A proline in a helix of FlbT, a flagellar biosynthesis regulator from Pseudomonadota, marks the site considered here. Around it, nonpolar side chains mix with acidic ones and an arginine, and a nanobody of 122 residues meets this surface with its three CDR loops. All structures and effects on binding described below are computed, not measured.

The target sequence is: MPLKIILKPHEKIFLAGAVIENGSTRASFTVLNDAAILREKDILTEAKADTPCKLAYFLVQLMYMDGENAAGYQERFAVLAREIAAADPNTAELLNEIAQMVLQQKYYPALRLANQLIAYEKGLTEHGKESS

The starting nanobody is: QVQLVESGGGLVQAGASLRLSCAASGSISGVIIYRMGWYRQAPGKQRELVAAIIVYVGSTNYADSVKGRFTISRDRAKNMVYLQMNSLKPEDTAVYYCNFKLFSGGRFGQSWGQGTQVTVSS

In silico complex, binder last:
């Protein structure tokens, strides 16, 4: 179904393989068919994918943005997900939900769940003690 | 505990090459090593990042002073990281440390090697 997009001045957006930067005023447009869409705030750069859960998000992001290579990214995600769950079993339920979305090729919902995984991970650094 | 051991340092002439290696040993069951890096510290200076690699994707990051001359690589299966240092300059003289970033038991951590001296004479 059509999706209305509202961009703030100078906001960037990934749309169907292109990165678009808005001009100096608010813009509104409608995307009429299915396309890969990520707002700038939701794009994780490779350099910032520097924790296990951010890496999981980044791989799902690649499946969404680069569908031609999704099978390779999915294989790498499955390995990483298993290792994260082994390192912290509290992540297993959420990782299973993400994996189910990936298998159904529902990459944007998978990214939403992966954000929850990152939020959980952030809580570990703020409340936990560093392992030595 | 993951323990790191560097090797490959030494005294060389300017323009020469060296290859540093770093191996992890000890208990690695249930441990994710997700980032590997090389840092260096010259006398009187703070420790600085030289190169890092994101283990699962292979993405690399280099200090500006070493771009084009140094190459980081890893062997994920062996838990090893390498630094190929070409076109060495006297300013590269430092103690080089490897660093692994870890996740285990729901906690973040890191391990450092003891360091290996690299000395580049003019």
């Amino acid at each position: 179904m059509p999706l209305k997009i509202i961009l703030k001045p100078h906001e960037k957006i990934f749309l169907a393989g292109a990165v678009i930067e808005n001009g100096s005023t608010r813009a509104s447009f409608t995307v009429l068919n299915d396309a890969a869409i990520l707002r700038e705030k939701d794009i994780l750069t490779e350099a910032k994918a520097d924790t296990p859960c951010k890496l999981a998000y980044f791989l799902v992001q690649l499946m969404y943005m680069d569908g031609e290579n999704a099978a390779g990214y999915q294989e790498r995600f499955a390995v990483l997900a298993r290792e994260i769950a082994a390192a912290d079993p509290n992540t297993a339920e959420l990782l299973n939900e993400i994996a189910q979305m990936v298998l159904q090729q529902k990459y944007y919902p998978a990214l939403r769940l992966a954000n929850q995984l990152i939020a959980y991970e952030k809580g570990l650094t703020e409340h936990g003690k560093e392992s030595s | 505990q993951v323990q790191l051991v560097e090797s490959g340092g030494g005294l060389v002439q300017a323009g020469a090459s060296l290859r540093l290696s770093c191996a992890a040993s000890g208990s690695i069951s249930g441990v994710i090593i997700y980032r590997m890096g090389w840092y260096r510290q010259a006398p009187g200076k703070q420790r600085e990042l030289v190169a890092a690699i994101i283990v699962y994707v292979g993405s690399t990051n280099y200090a500006d002073s070493v771009k084009g001359r140094f190459t980081i690589s890893r062997d994920r299966a062996k838990n090893m990281v390498y630094l190929q240092m070409n076109s060495l300059k006297p300013e590269d003289t430092a103690v080089y440390y490897c660093n692994f970033k870890l996740f285990s038991g729901g906690r973040f951590g890191q391990s450092w090697g003891q360091g290996t001296q690299v000395t580049v004479s003019s």

Numbering runs sequentially along each chain, without an antibody scheme, which makes the target proline Pro52. Each design is made from the best one so far, called the working design.

The first design combines Ile32→Lys in CDR1 with Phe108→Arg in CDR3. Ile32 lies against target Pro52, Glu83, Ile84 and Ala87, while Phe108 covers Thr51, Pro52, Glu121 and Thr125 and shares a backbone hydrogen bond with Ser131. The pair is predicted to impair binding severely, and no reliable complex emerges. Despite the nearby glutamates, charged groups probably make poor replacements for the nonpolar cover on Pro52, although the two edits cannot be separated.

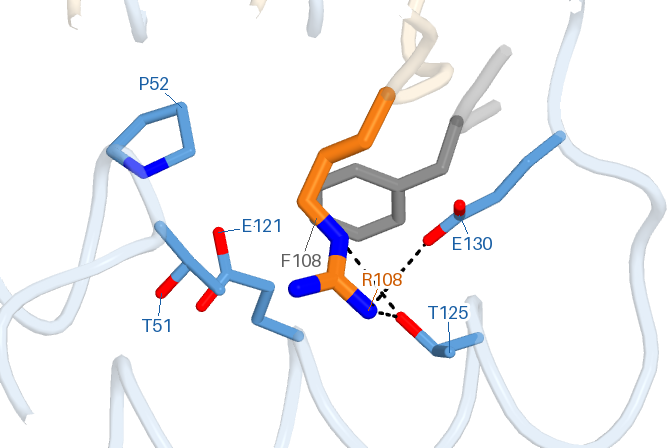
Phe108→Arg, with the old side chain in gray, the new one in orange, and target Thr51, Pro52, Glu121, Thr125 and Glu130 in blue. The close-ups each come from a single predicted structure, whose polar contacts are dashed; a bond that most other predictions lack is treated as absent in the text.

Ser104→Leu alters a CDR3 residue that only grazes target Ala87. It is computed to be unfavorable, and the starting sequence is kept. The nanobody's placement becomes uncertain, which the serine's marginal contact does not explain.

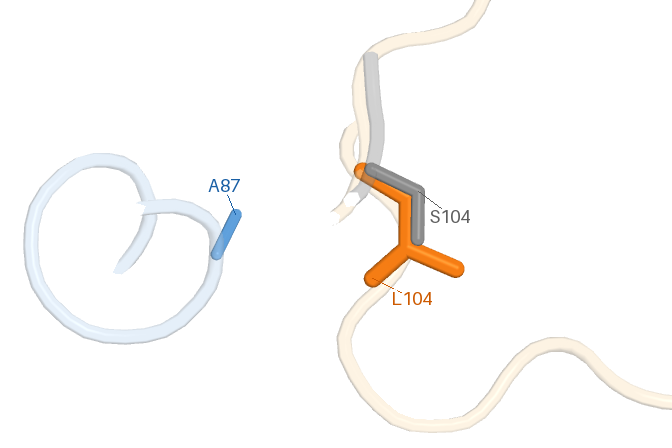
Ser104→Leu beside target Ala87.

The next design pairs Val57→Ile in CDR2 with Gly106→Ala in CDR3. Val57 rests on target Glu46, Leu55 and Phe58, and the Gly106 backbone hydrogen-bonds to that of Ala87. Together the edits are predicted to improve binding, and both enter the working design. Ile57 additionally reaches Leu59, while Ala106 keeps the hydrogen bond and touches Asp88 and Leu124. Elsewhere in the binder, Ser59 gains a hydrogen bond to Glu46, and Tyr56 loses its Leu55 contact and its backbone hydrogen bond to target Arg76. Added nonpolar packing from either edit could account for the gain.

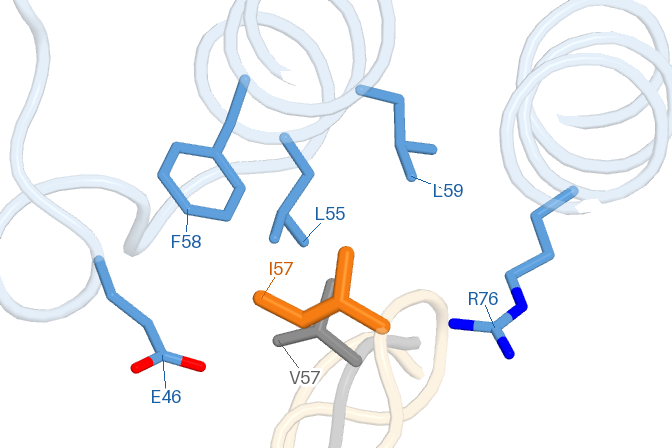
Val57→Ile among target Glu46, Leu55, Phe58, Leu59 and Arg76.

Tyr56→Glu in CDR2 is then combined with the reversion Ala106→Gly. The tyrosine contacts target Leu80 and Glu83, hydrogen-bonding to the latter, and the alanine side chain touches Asp88 and Leu124. The result is computed to be favorable and becomes the working design. Glu56 lies along Leu55 and Leu59 and forms both a salt bridge and a backbone hydrogen bond with target Arg76. Gly106 retains only its bond to Ala87, binder Ile54 gains contact with Asp50, and Ser59 loses its hydrogen bond. Charge pairing with the arginine is the likeliest benefit, though it is not tested alone.

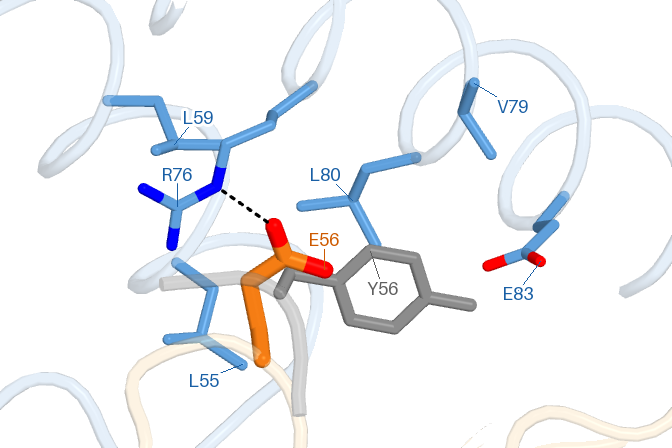
Tyr56→Glu with target Leu55, Leu59, Arg76, Val79, Leu80 and Glu83.

Ile54→Ala and Ile57→Val shorten two CDR2 side chains, the first touching target Asp50 and Leu55, the second Glu46, Leu55 and Phe58. Binding is predicted to be strongly impaired, with no dependable bound arrangement. Trimming both may leave Leu55 poorly covered. Since the starting nanobody accommodates Val57, suspicion falls on the alanine or on the combination.

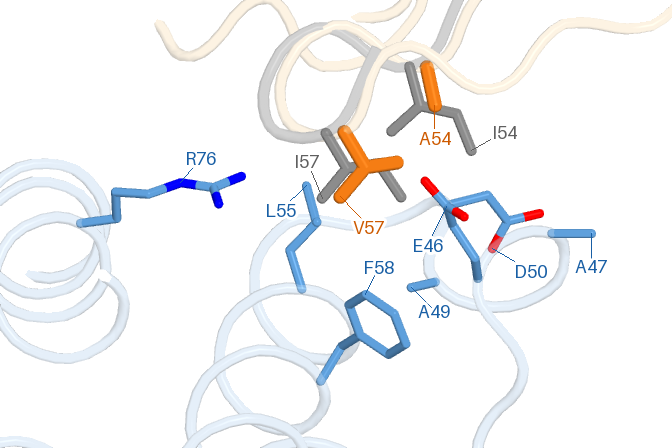
Ile54→Ala and Ile57→Val near target Glu46, Asp50, Leu55 and Phe58.

Another design joins Ile32→Phe, at the contact with target Pro52, Glu83, Ile84 and Ala87, to Ile57→Glu, at the contact with Glu46, Leu55 and Phe58. It is computed to be highly unfavorable, and its contacts cannot be assigned with confidence. The ring may be too bulky for position 32, and a carboxylate at 57 would face nonpolar residues and a like charge. Either could be responsible.

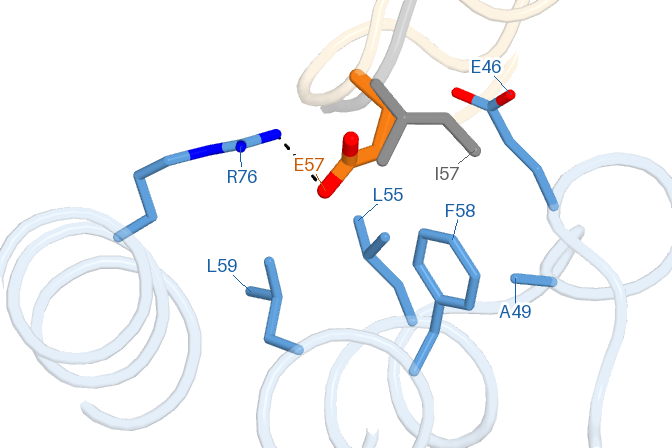
Ile57→Glu near target Glu46, Leu55, Phe58, Leu59 and Arg76.

Ile32→Ser changes only the CDR1 side chain that sits against target Pro52, Glu83, Ile84 and Ala87. This single edit is predicted to impair binding greatly, and the nanobody no longer adopts a well-defined position. A small hydroxyl-bearing residue presumably cannot supply the hydrocarbon surface that this patch favors.

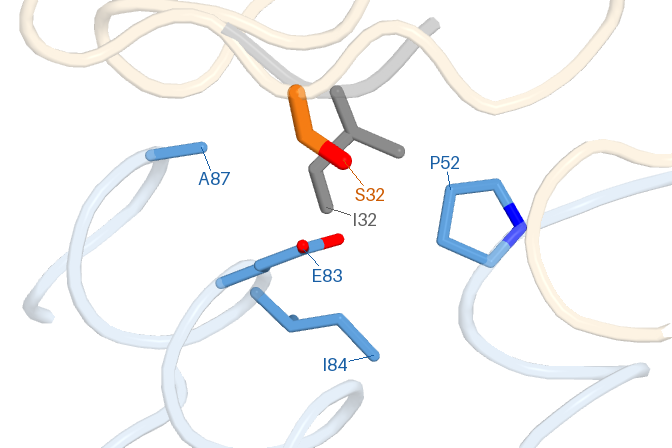
Ile32→Ser with target Pro52, Glu83, Ile84 and Ala87.

In CDR3, Gly105→Pro replaces a residue whose backbone hydrogen-bonds to that of target Ala87. The computed effect is strongly unfavorable, and no trustworthy complex results. Proline lacks an amide hydrogen and restricts backbone angles, so it may remove the bond directly or distort the loop that presents it.

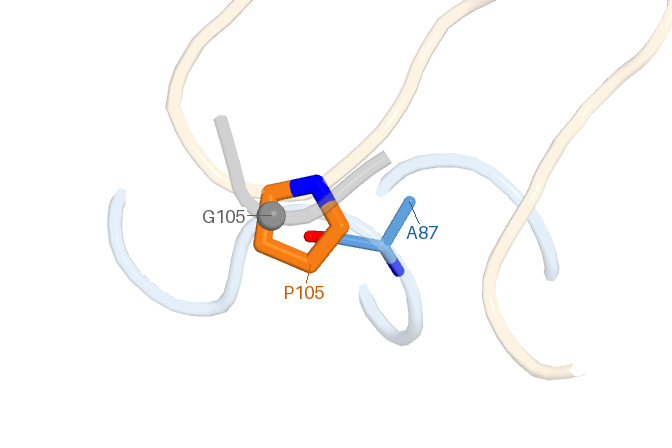
Gly105→Pro beside target Ala87.

Gly105→Pro is also tried with Phe103→Leu. The glycine bonds to target Ala87 as before, and the CDR3 phenylalanine spans Pro52, Ala87, Asp88 and Leu124. This design too is predicted to impair binding severely and leaves the interface unresolved. Because the proline alone has a large effect, little can be concluded about leucine at 103.

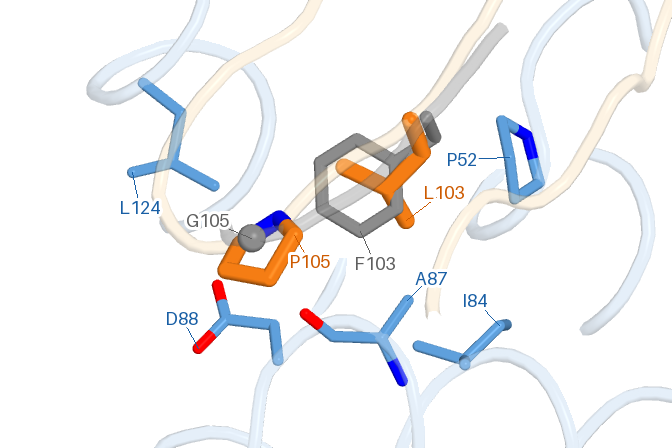
Phe103→Leu and Gly105→Pro with target Pro52, Ile84, Ala87, Asp88 and Leu124.

Gly30→Trp concerns a CDR1 position that lightly brushes target Ala86 and Ala87. It is computed to be very unfavorable. The tryptophan does settle against Ala86, so the contacts offer no explanation, though the loop may depend on glycine's small size or flexibility.

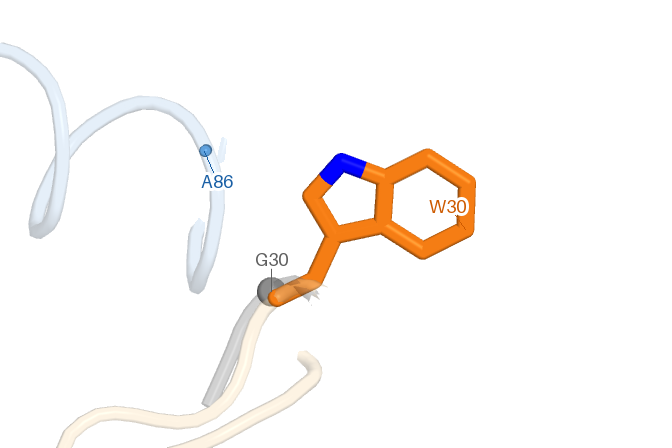
Gly30→Trp next to target Ala86.

In CDR2, Ile54→Asn accompanies Ser59→Glu. The isoleucine touches target Asp50 and Leu55, and the serine touches Glu46. Predicted binding is essentially unchanged, so the working design stands. Asn54 trades the packing for a hydrogen bond to the backbone of Ala49, and Glu59 stays against Glu46 despite their like charges. The new bond may compensate for the lost packing in a way that an alanine side chain cannot.

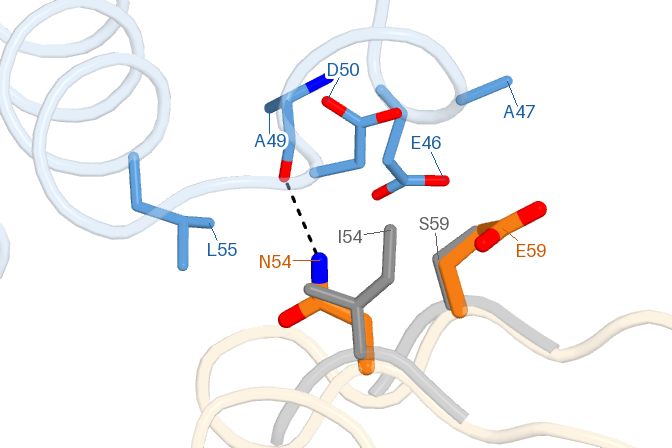
Ile54→Asn and Ser59→Glu with target Glu46, Ala47, Ala49, Asp50 and Leu55.

Gln110→Leu edits a CDR3 residue in faint contact with Ser131 and Ser132 at the target's C terminus. The edit is computed to be about neutral and is not retained. Leucine finds no consistent partner, suggesting that this position lies outside the functional interface.

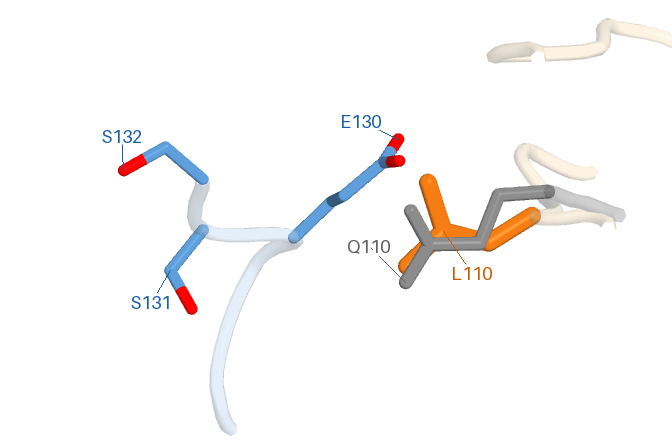
Gln110→Leu near target Glu130, Ser131 and Ser132.

Ile32→Leu exchanges isomers at the CDR1 contact with target Pro52, Glu83, Ile84 and Ala87. It is predicted to improve binding and is carried into the working design. Leu32 keeps Pro52, Glu83 and Ile84 but gives up Ala87, and binder Ile57 loses touch with Glu46. These losses do not explain the gain, but moving the branch point may let the same nonpolar volume fit with less strain.

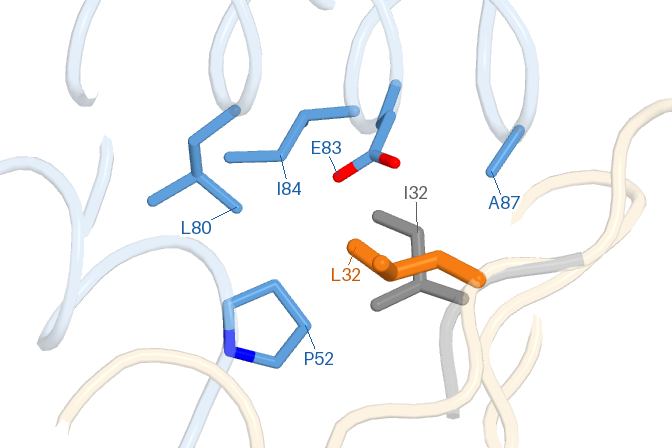
Ile32→Leu among target Pro52, Leu80, Glu83, Ile84 and Ala87.

Ser59→Arg places a positive charge where the CDR2 serine meets target Glu46. Computed binding barely moves, and serine is kept. The arginine touches Glu46 and Ala47 without forming a salt bridge, and binder Ile57 regains its Glu46 contact. Taken with the earlier glutamate, this suggests that charge matters little at position 59.

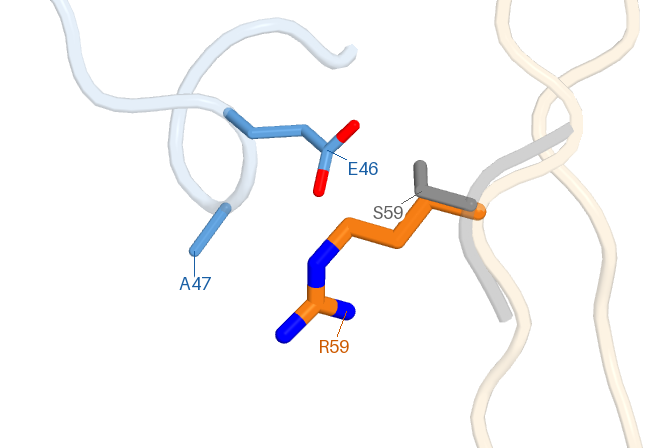
Ser59→Arg beside target Glu46 and Ala47.

Phe108→Tyr adds a hydroxyl to the CDR3 ring, which in the working design lies on target Pro52, Glu121, Leu124 and Thr125. The edit is predicted to impair binding sharply. Tyrosine keeps all these contacts and adds a hydrogen bond to Glu121, so the contacts do not account for the loss. One possibility is that removing water from the hydroxyl and carboxylate costs more than the bond returns.

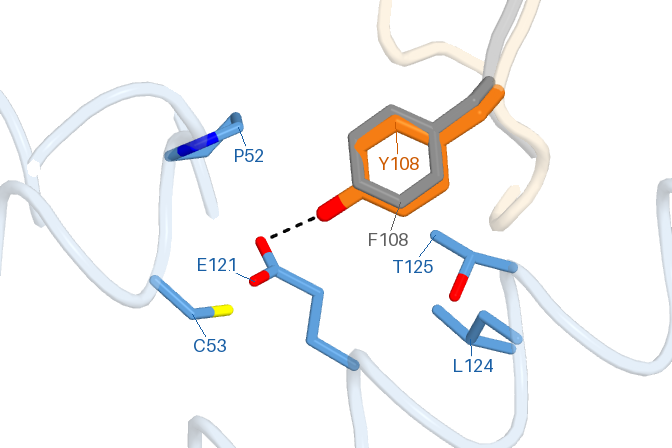
Phe108→Tyr with target Pro52, Cys53, Glu121, Leu124 and Thr125.

The best design overall carries Ile32→Leu, Tyr56→Glu and Val57→Ile. It is predicted to bind far better than the starting nanobody, and its interface is modelled with confidence.

Its sequence is: QVQLVESGGGLVQAGASLRLSCAASGSISGVLIYRMGWYRQAPGKQRELVAAIIVEIGSTNYADSVKGRFTISRDRAKNMVYLQMNSLKPEDTAVYYCNFKLFSGGRFGQSWGQGTQVTVSS

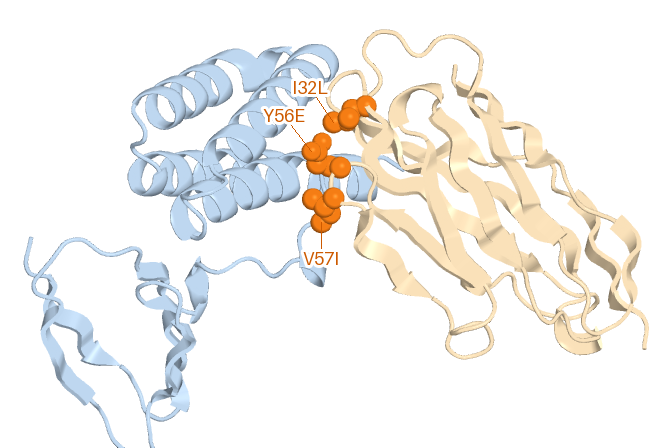
The final complex, with the target in pale blue, the binder in pale orange, and the side chains that differ from the start as orange spheres.

Against this target, the predictions favor nonpolar cover around Pro52, supplied by binder Leu32, Phe103 and Phe108 alongside the unedited Tyr34. Position 32 does best with a medium aliphatic side chain, leucine ahead of isoleucine, and position 108 with phenylalanine. In CDR2, the favored combination is glutamate at 56, paired with target Arg76, and isoleucine at 57, over Leu55 and Phe58. Position 54 appears to need either packing or a substitute hydrogen bond. Glycines at 105 and 106 hold the CDR3 backbone against target Ala87, although alanine at 106 also preserves its bond, and positions 59 and 110 tolerate the edits tried.

The predictions argue against serine at 32, tryptophan at 30, leucine at 104, proline at 105 and tyrosine at 108. With less certainty, because the edits come in pairs, they also discourage charge at 32, 57 or 108, an aromatic ring at 32, and shortening 54 and 57 together. On this surface, an added contact or hydrogen bond does not by itself ensure better predicted binding.